Side-chain replacements in a minibinder for a TIGR00725 family protein

The target was a TIGR00725 family protein from Bacteria candidate phyla.

Target sequence: MAKLPPHAQYPYQICVSGAAKGTTVKYAHNLAEQAGKRIAERGHITLTGSTTGLPDYAAGGAKQVGGVSIGFSPASSRRDHVKSYQLPTKNYDSILCTGFDYTGRDLLLIRSADAVVMIGGRIGTLQEFAVAFEEKTPIGIVAGSGGVSDSIKEVLKAAKRNRHTVLFNDDPAKLVDDLIKILDKKYKE

Starting binder sequence: MIEIDLDKELSEEERRKAIDFTSMEVKFNADGSFSFTAFDKDDDFVTFTGKEFKKTFRAILKLKLR

Co-folded model of the target and the binder:
């Protein structure tokens, strides 16, 4: 069910971040799909960058169980999204066309999320991690998903930063559940 | 064109027009506010304006999910 009950707490907006292309998509697409599916099963909203690859698998996972999937597009319009950027539309209840290209889109996407799940990924995924970390947004890393996700502990060590919530789990459903527990604590007071 | 102030209670017409949007376009206004123009499948549209991006976006989603 995609609608709020009248007395429900805010549905959380949970971003799934990962690479649009490359070998990380081939190896981690099932993990992304499971993450999106679990977000939806828990009654929460899946946010992605509306790109191909891991974000689209997460959006698809959410839709498999009737969840809400919202895409943040770098394009200025739906026409531009499809024609200029050649980005998918199938797995989205709505696409927010930011007009700020990929890097500006990432800031709006991450700053709109209550939590971020990170899977595999390359440099763009690392940017999304950095924004979430600086915003103190809870981050869950799918351990063993490859790419930049498997280097996050080294990045934090080099930056001498380890005081924010960053969770690691190889099971995306458990990771989503643990993030929700953190959010429940935060918003239940 | 309908301009919706999300800080006010919406009329029934405004609520009806807020349903089934499939895309949105955002504009950053000179006064620092944001305007979200939401389009339905027939390209009819409604514009929402708010001062804070995340708060405005979340309020729009509540209308869609209602």
């Amino acid at each position: 069910m995609a609608k709020l009950p009248p007395h429900a707490q805010y549905p959380y907006q949970i971003c799934v971040s990962g690479a649009a292309k490359g070998t990380t998509v081939k190896y981690a697409h099932n993990l992304a799909e499971q993450a999106g599916k679990r977000i939806a099963e828990r009654g929460h909203i899946t946010l992605t960058g509306s790109t191909t690859g891991l974000p689209d698998y997460a959006a698809g996972g959410a839709k498999q169980v009737g969840g809400v999937s919202i895409g943040f597009s770098p394009a200025s319009s739906r026409r531009d999204h499809v024609k200029s950027y050649q980005l998918p539309t199938k797995n989205y209840d709505s696409i927010l066309c930011t007009g700020f290209d990929y890097t500006g889109r990432d800031l709006l996407l991450i700053r709109s999320a209550d939590a971020v799940v990170m899977i595999g990924g390359r440099i763009g995924t690392l940017q999304e991690f950095a924004v979430a970390f600086e915003e103190k947004t809870p981050i869950g890393i799918v351990a063993g998903s490859g790419g930049v996700s498997d280097s996050i502990k080294e990045v934090l060590k080099a930056a001498k930063r380890n005081r924010h919530t960053v969770l690691f789990n190889d099971d995306p459903a458990k990771l989503v559940d643990d993030l929700i527990k953190i959010l429940d604590k935060k918003y239940k007071e | 064109m309908i301009e919706i102030d999300l800080d006010k209670e919406l009329s029934e017409e405004e609520r009806r027009k807020a349903i089934d949007f499939t895309s949105m376009e955002v504009k950053f206004n000179a006064d620092g506010s944001f305007s979200f123009t939401a389009f339905d499948k027939d390209d009819d549209f409604v514009t929402f304006t708010g001062k804070e991006f995340k708060k405005t976006f979340r309020a729009i989603l509540k209308l869609k999910l209602r």

All structures and effects on binding were computed, and none has been tested by experiment.

The first variant changed binder lysine 64 to arginine, at a helical position that lay against target Asp93. The replacement was predicted to be neutral and was not kept. Arginine preserved the contact and added a hydrogen bond to the Asp93 backbone, but the two long, positive side chains apparently served about equally well.

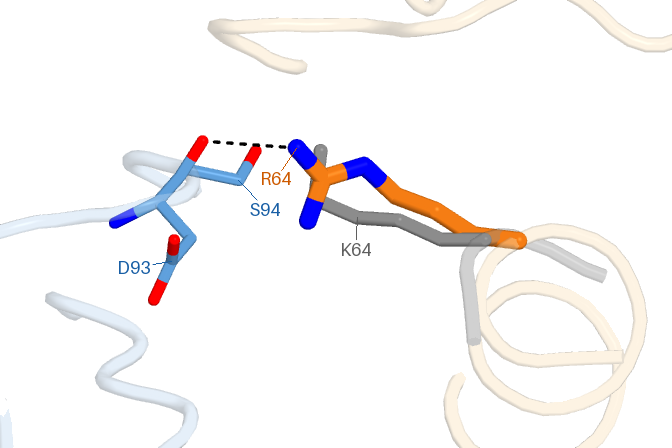
Lysine 64 to arginine near target Asp93 and Ser94, with the old side chain gray, the new one orange and target residues blue. Throughout, dashed lines are the polar contacts of just the one model drawn; some don't hold up in repeat predictions, and the text doesn't count them.

In the binder's second strand, serine 23 to leucine was combined with glutamate 25 to methionine. Ser23 had touched target Arg78, and Glu25 target Ser76 and Ser77. Predicted affinity fell, and the complex could not be modeled reliably. Hydrophobic side chains may suit this polar patch poorly, though neither replacement was tested alone.

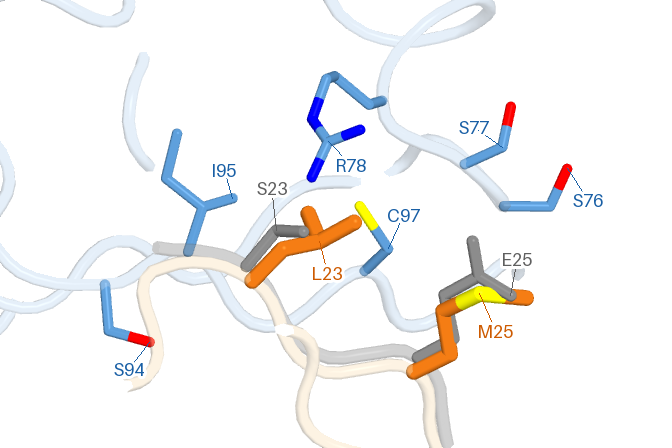
Serine 23 to leucine and glutamate 25 to methionine, with target Ser76, Ser77 and Arg78.

Valine 26 to lysine altered a residue of the same strand that paired its backbone with target Cys97 and rested against Thr98. This variant was predicted to bind worse than the starting design. Its placement was uncertain, but a charge was plausibly unwelcome near the hydrophobic target residues Leu96 and Phe100.

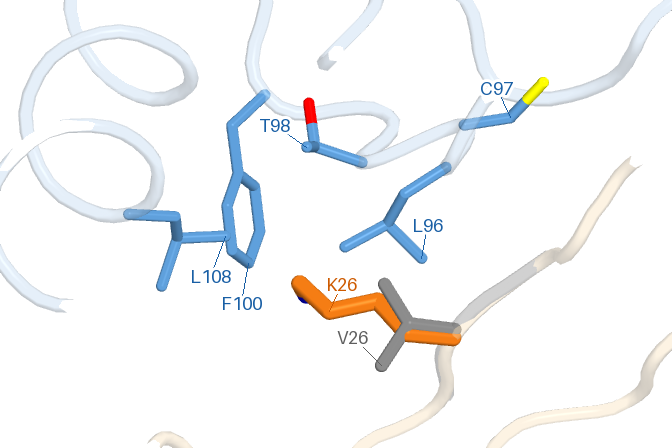
Valine 26 to lysine, with target Leu96, Cys97, Thr98 and Phe100.

The next variant paired phenylalanine 36 to isoleucine with phenylalanine 53 to isoleucine. Phe36, in the binder's third strand, had contacted target Leu96, while the helical Phe53 met target Phe72 and Leu108. The pair was predicted to be deleterious, and no dependable binding geometry emerged. Isoleucine is hydrophobic but smaller than phenylalanine, so either site may have been left underfilled.

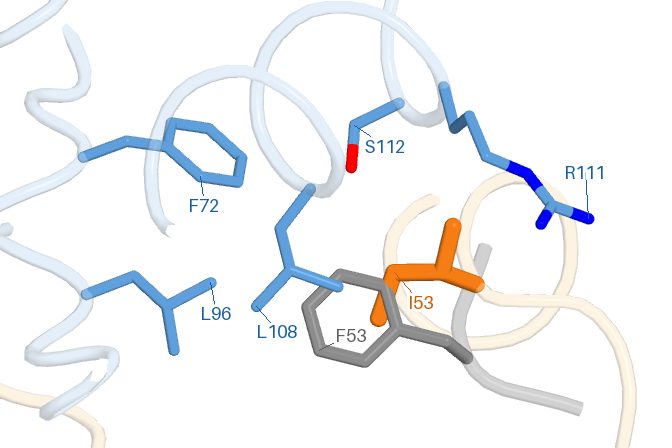
Phenylalanine 53 to isoleucine, with target Phe72, Leu96 and Leu108.

Threonine 22 to isoleucine changed a binder strand residue that formed backbone hydrogen bonds with target Arg78 and Ile95. Predicted affinity rose, making this the best design so far. Ile22 kept the Ile95 pairing and lay against Arg78 instead of hydrogen bonding to it, and binder Ser23 gained a backbone hydrogen bond to target Ser94. Isoleucine retains the branched shape that favors strands, and probably offered more nonpolar surface to the arginine's hydrocarbon stem.

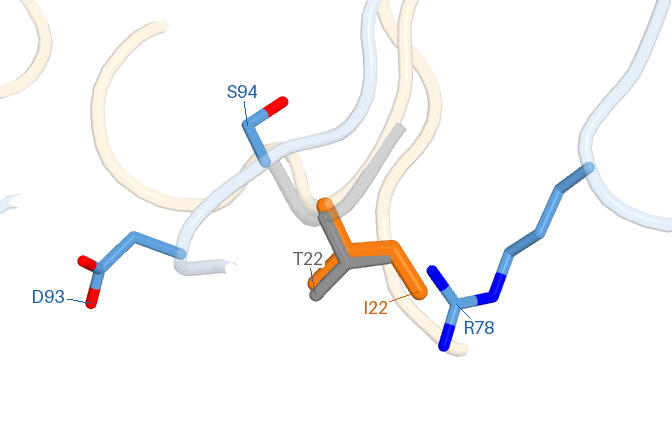
Threonine 22 to isoleucine, with target Arg78, Asp93 and Ser94.

The same position, now contacting target Arg78 and Ile95, was changed again, from isoleucine 22 to tyrosine. The replacement was predicted to be harmful, so isoleucine stayed. Tyrosine held both contacts and formed a backbone hydrogen bond to target Ser94, while binder Ser23 lost its own. These similar contacts did little to explain the decline, though a compact side chain may fit better than a ring.

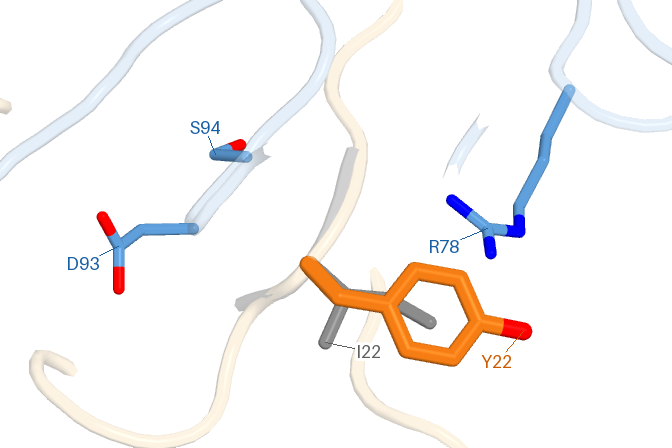
Isoleucine 22 to tyrosine, with target Arg78, Asp93 and Ser94.

Phenylalanine 28 to histidine was then tested with phenylalanine 53 to serine. In the best design so far, binder Phe28 touched target Phe100, and Phe53 touched target Phe72 and Leu108. The variant was predicted to bind worse. His28 made no persistent target contact, and Ser53 only grazed Leu108. Lost hydrophobic burial at one or both sites was the likely cause.

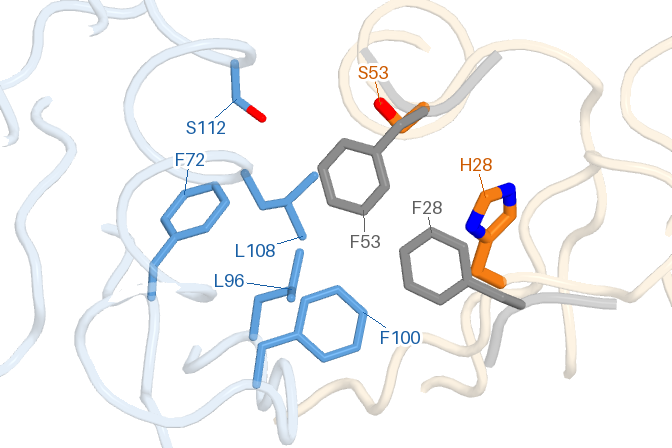
Phenylalanine 53 to serine and phenylalanine 28 to histidine, with target Phe72, Phe100 and Leu108.

Another variant combined valine 26 to leucine with phenylalanine 48 to tyrosine. Val26 paired with target Cys97 and touched Leu96 and Thr98, whereas Phe48, in the binder's fourth strand, had no lasting target contact. The combination was predicted to be beneficial, and both replacements were carried forward. Leu26 retained Cys97 and Thr98, binder Phe53 now reached target Leu96, and Tyr48 remained outside the interface. The hydrophobic cluster may have settled more snugly, but neither replacement could be credited separately.

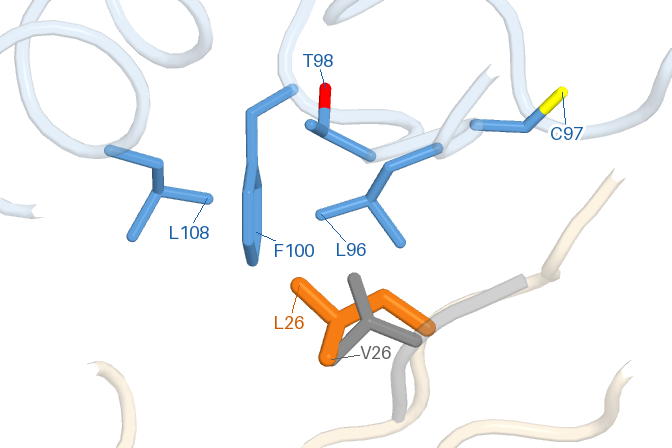
Valine 26 to leucine, with target Leu96, Cys97 and Thr98.

In the binder loop preceding the second strand, aspartate 20 to valine accompanied phenylalanine 21 to threonine. Asp20 had no stable target contact, and Phe21 lay against target Ser94. Predicted affinity fell sharply, and the binder could not be placed with confidence. Removing the ring may have cost an anchor, or the two branched residues may have distorted the loop.

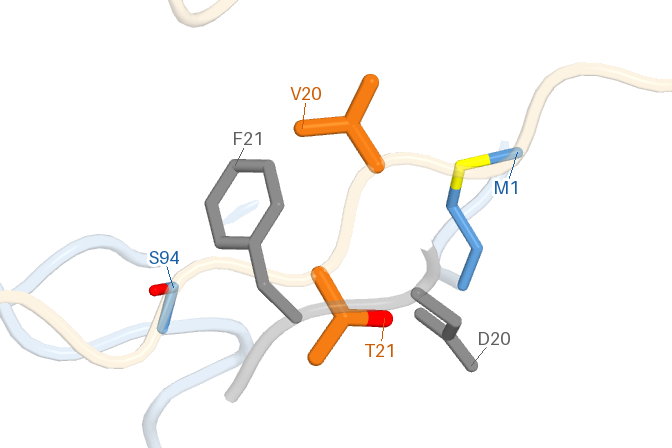
Phenylalanine 21 to threonine and aspartate 20 to valine, overlaid on the earlier design's pose, with target Met1 and Ser94.

Lysine 54 to isoleucine changed a residue of the binder's second helix that touched target Ser112 and formed a salt bridge with Asp114. It was predicted to be deleterious. Ile54 contacted target Arg111 instead, and binder Phe53 lost touch with target Phe72. The new contact probably could not compensate for the missing charge pair and looser aromatic packing.

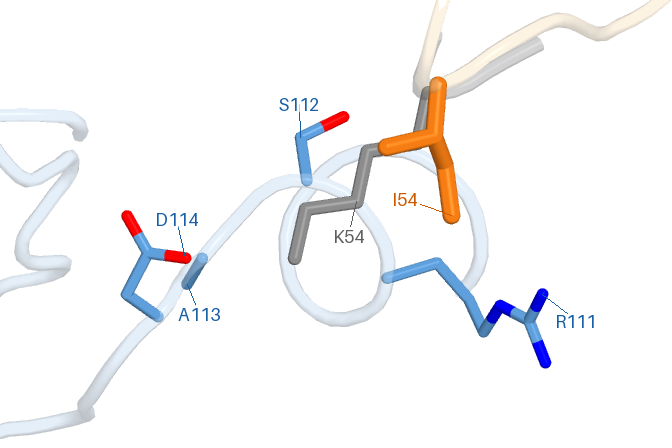
Lysine 54 to isoleucine, with target Arg111, Ser112 and Asp114.

Phenylalanine 21 to valine was next paired with leucine 26 to isoleucine. Binder Phe21 had contacted target Ser94, and Leu26 target Cys97 and Thr98. Predicted affinity fell. Val21 only brushed target Asp93 and Ser94, while Ile26 touched Leu96 and Thr98 but lost the backbone pairing with Cys97. The Ser23 bond to target Ser94 and the Phe53 contact with Leu96 also disappeared. Either replacement could have loosened the strand's fit.

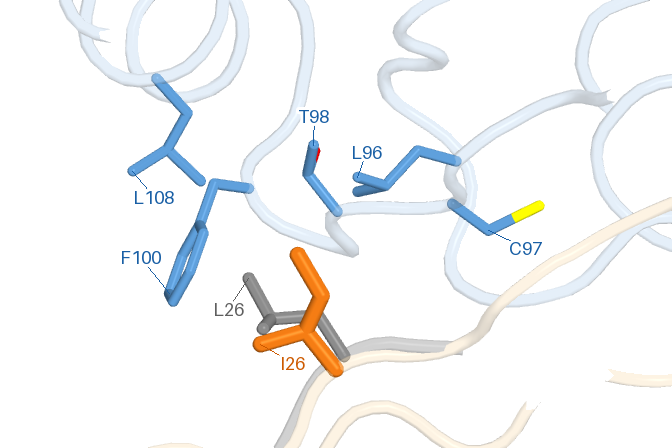
Leucine 26 to isoleucine, with target Leu96, Cys97 and Thr98.

Leucine 26 to glutamine was combined with phenylalanine 53 to histidine. Binder Leu26 adjoined target Cys97 and Thr98, and Phe53 met target Phe72, Leu96 and Leu108. The pair was predicted to be harmful. Gln26 touched Thr98 and hydrogen bonded to its backbone but no longer paired with Cys97, and His53 kept only Leu108. Both replacements added polarity to a largely hydrophobic region, which probably outweighed the new bond.

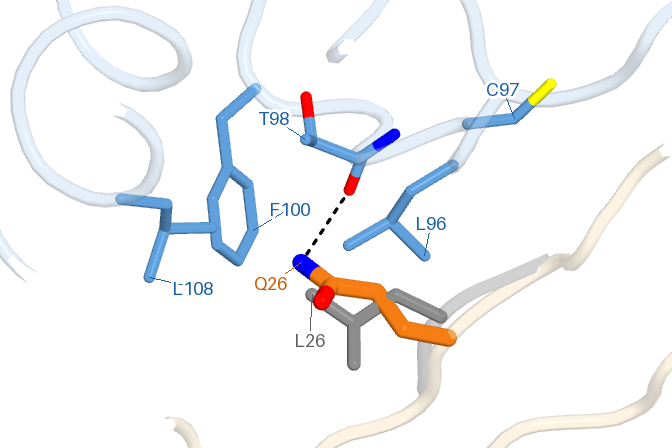
Leucine 26 to glutamine, with target Leu96, Cys97 and Thr98.

Methionine 24 to glutamine altered the middle of the binder's second strand, where the backbone paired with target Ile95 and Cys97 and the side chain covered Leu96. This variant was predicted to bind far worse, and no reliable complex was obtained. Glutamine resembles methionine in size, so the likely difficulty was burying a polar amide against leucine.

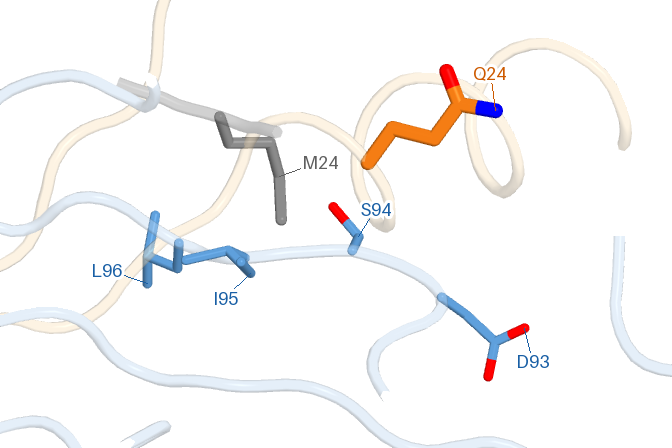
Methionine 24 to glutamine, overlaid on the earlier design's pose, with target Ile95 and Leu96.

Methionine 24 to leucine was tested together with threonine 47 to valine. Met24 contacted target Ile95, Leu96 and Cys97, while Thr47, in the binder's fourth strand, had no consistent target contact. The pair was predicted to be helpful and became the best design so far. Leu24 preserved methionine's contacts, Val47 stayed clear of the target, and the backbone hydrogen bond to target Ser94 shifted from binder Ser23 to Phe21. The less flexible leucine or a steadier binder sheet may have contributed, but the contacts did not settle which.

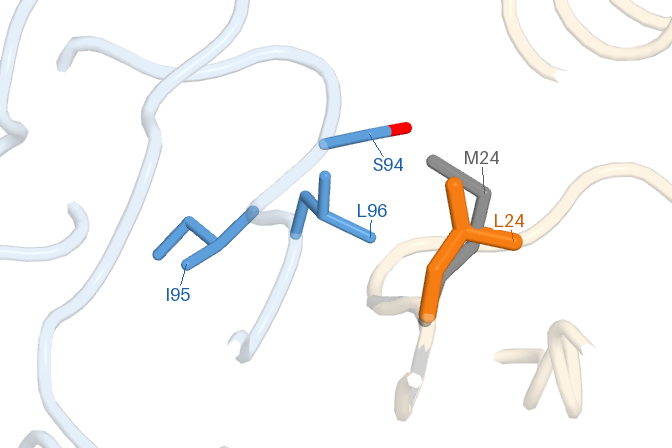
Methionine 24 to leucine, with target Ser94, Ile95 and Leu96.

Lysine 64 to isoleucine revisited a binder residue that now only skimmed target Asp93 and Ser94. Predicted affinity fell, and lysine was retained. Ile64 touched target Met1, and the backbone hydrogen bond to Ser94 moved from binder Phe21 to Ile22. Given the earlier neutral prediction for arginine, a positive charge near Asp93 may have been useful even without close contact.

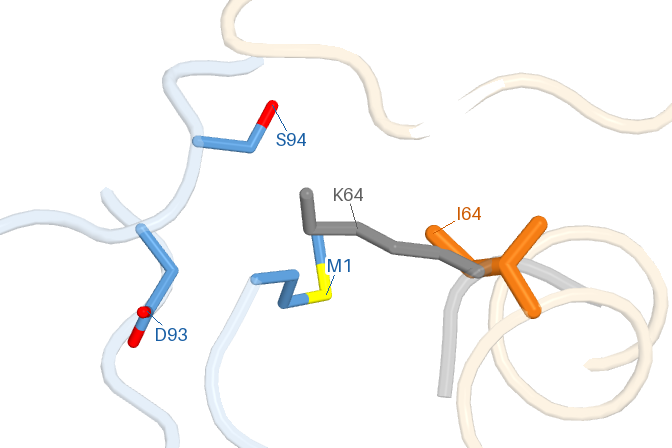
Lysine 64 to isoleucine, with target Met1, Asp93 and Ser94.

The best design overall carried threonine 22 to isoleucine, methionine 24 to leucine, valine 26 to leucine, threonine 47 to valine and phenylalanine 48 to tyrosine. It was predicted to bind far better than the starting design, and its interface was modeled with confidence.

Final binder sequence: MIEIDLDKELSEEERRKAIDFISLELKFNADGSFSFTAFDKDDDFVVYTGKEFKKTFRAILKLKLR

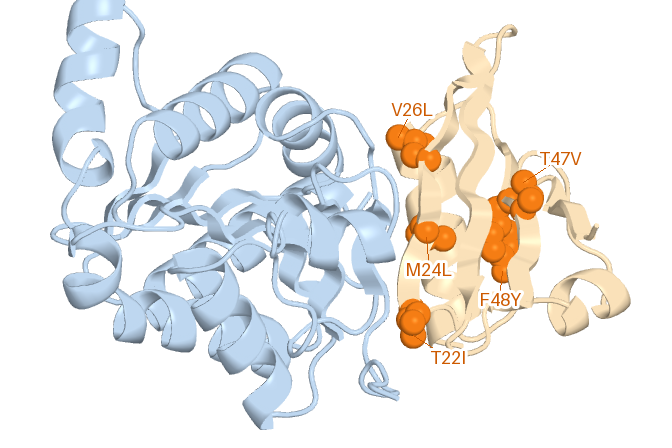
The final complex, with the target pale blue, the binder pale orange and side chains that differ from the start as orange spheres.

Overall, the predictions favored a binder strand paired with target Ile95 and Cys97 through positions 22, 24 and 26, all bearing aliphatic side chains. Isoleucine suited position 22 beside target Arg78, and leucine served at 24 and 26, although each leucine arrived with another replacement. The favored designs kept binder Phe21 against target Ser94, Phe36 and Phe53 on the hydrophobic patch of target Phe72, Leu96 and Leu108, and Lys54 paired with target Asp114. Binder Phe57, Leu61 and Leu65 extended the hydrophobic contact and Arg58 also paired with Asp114, but these were never varied.

The predictions disfavored glutamine at binder position 24, lysine at 26, tyrosine in place of Ile22, and isoleucine in place of Lys54 or Lys64. Judging from paired replacements only, they also argued against smaller or more polar substitutes for the interface phenylalanines, and against hydrophobic residues at binder positions 23 and 25, which faced the target's polar Ser76 to Arg78 segment.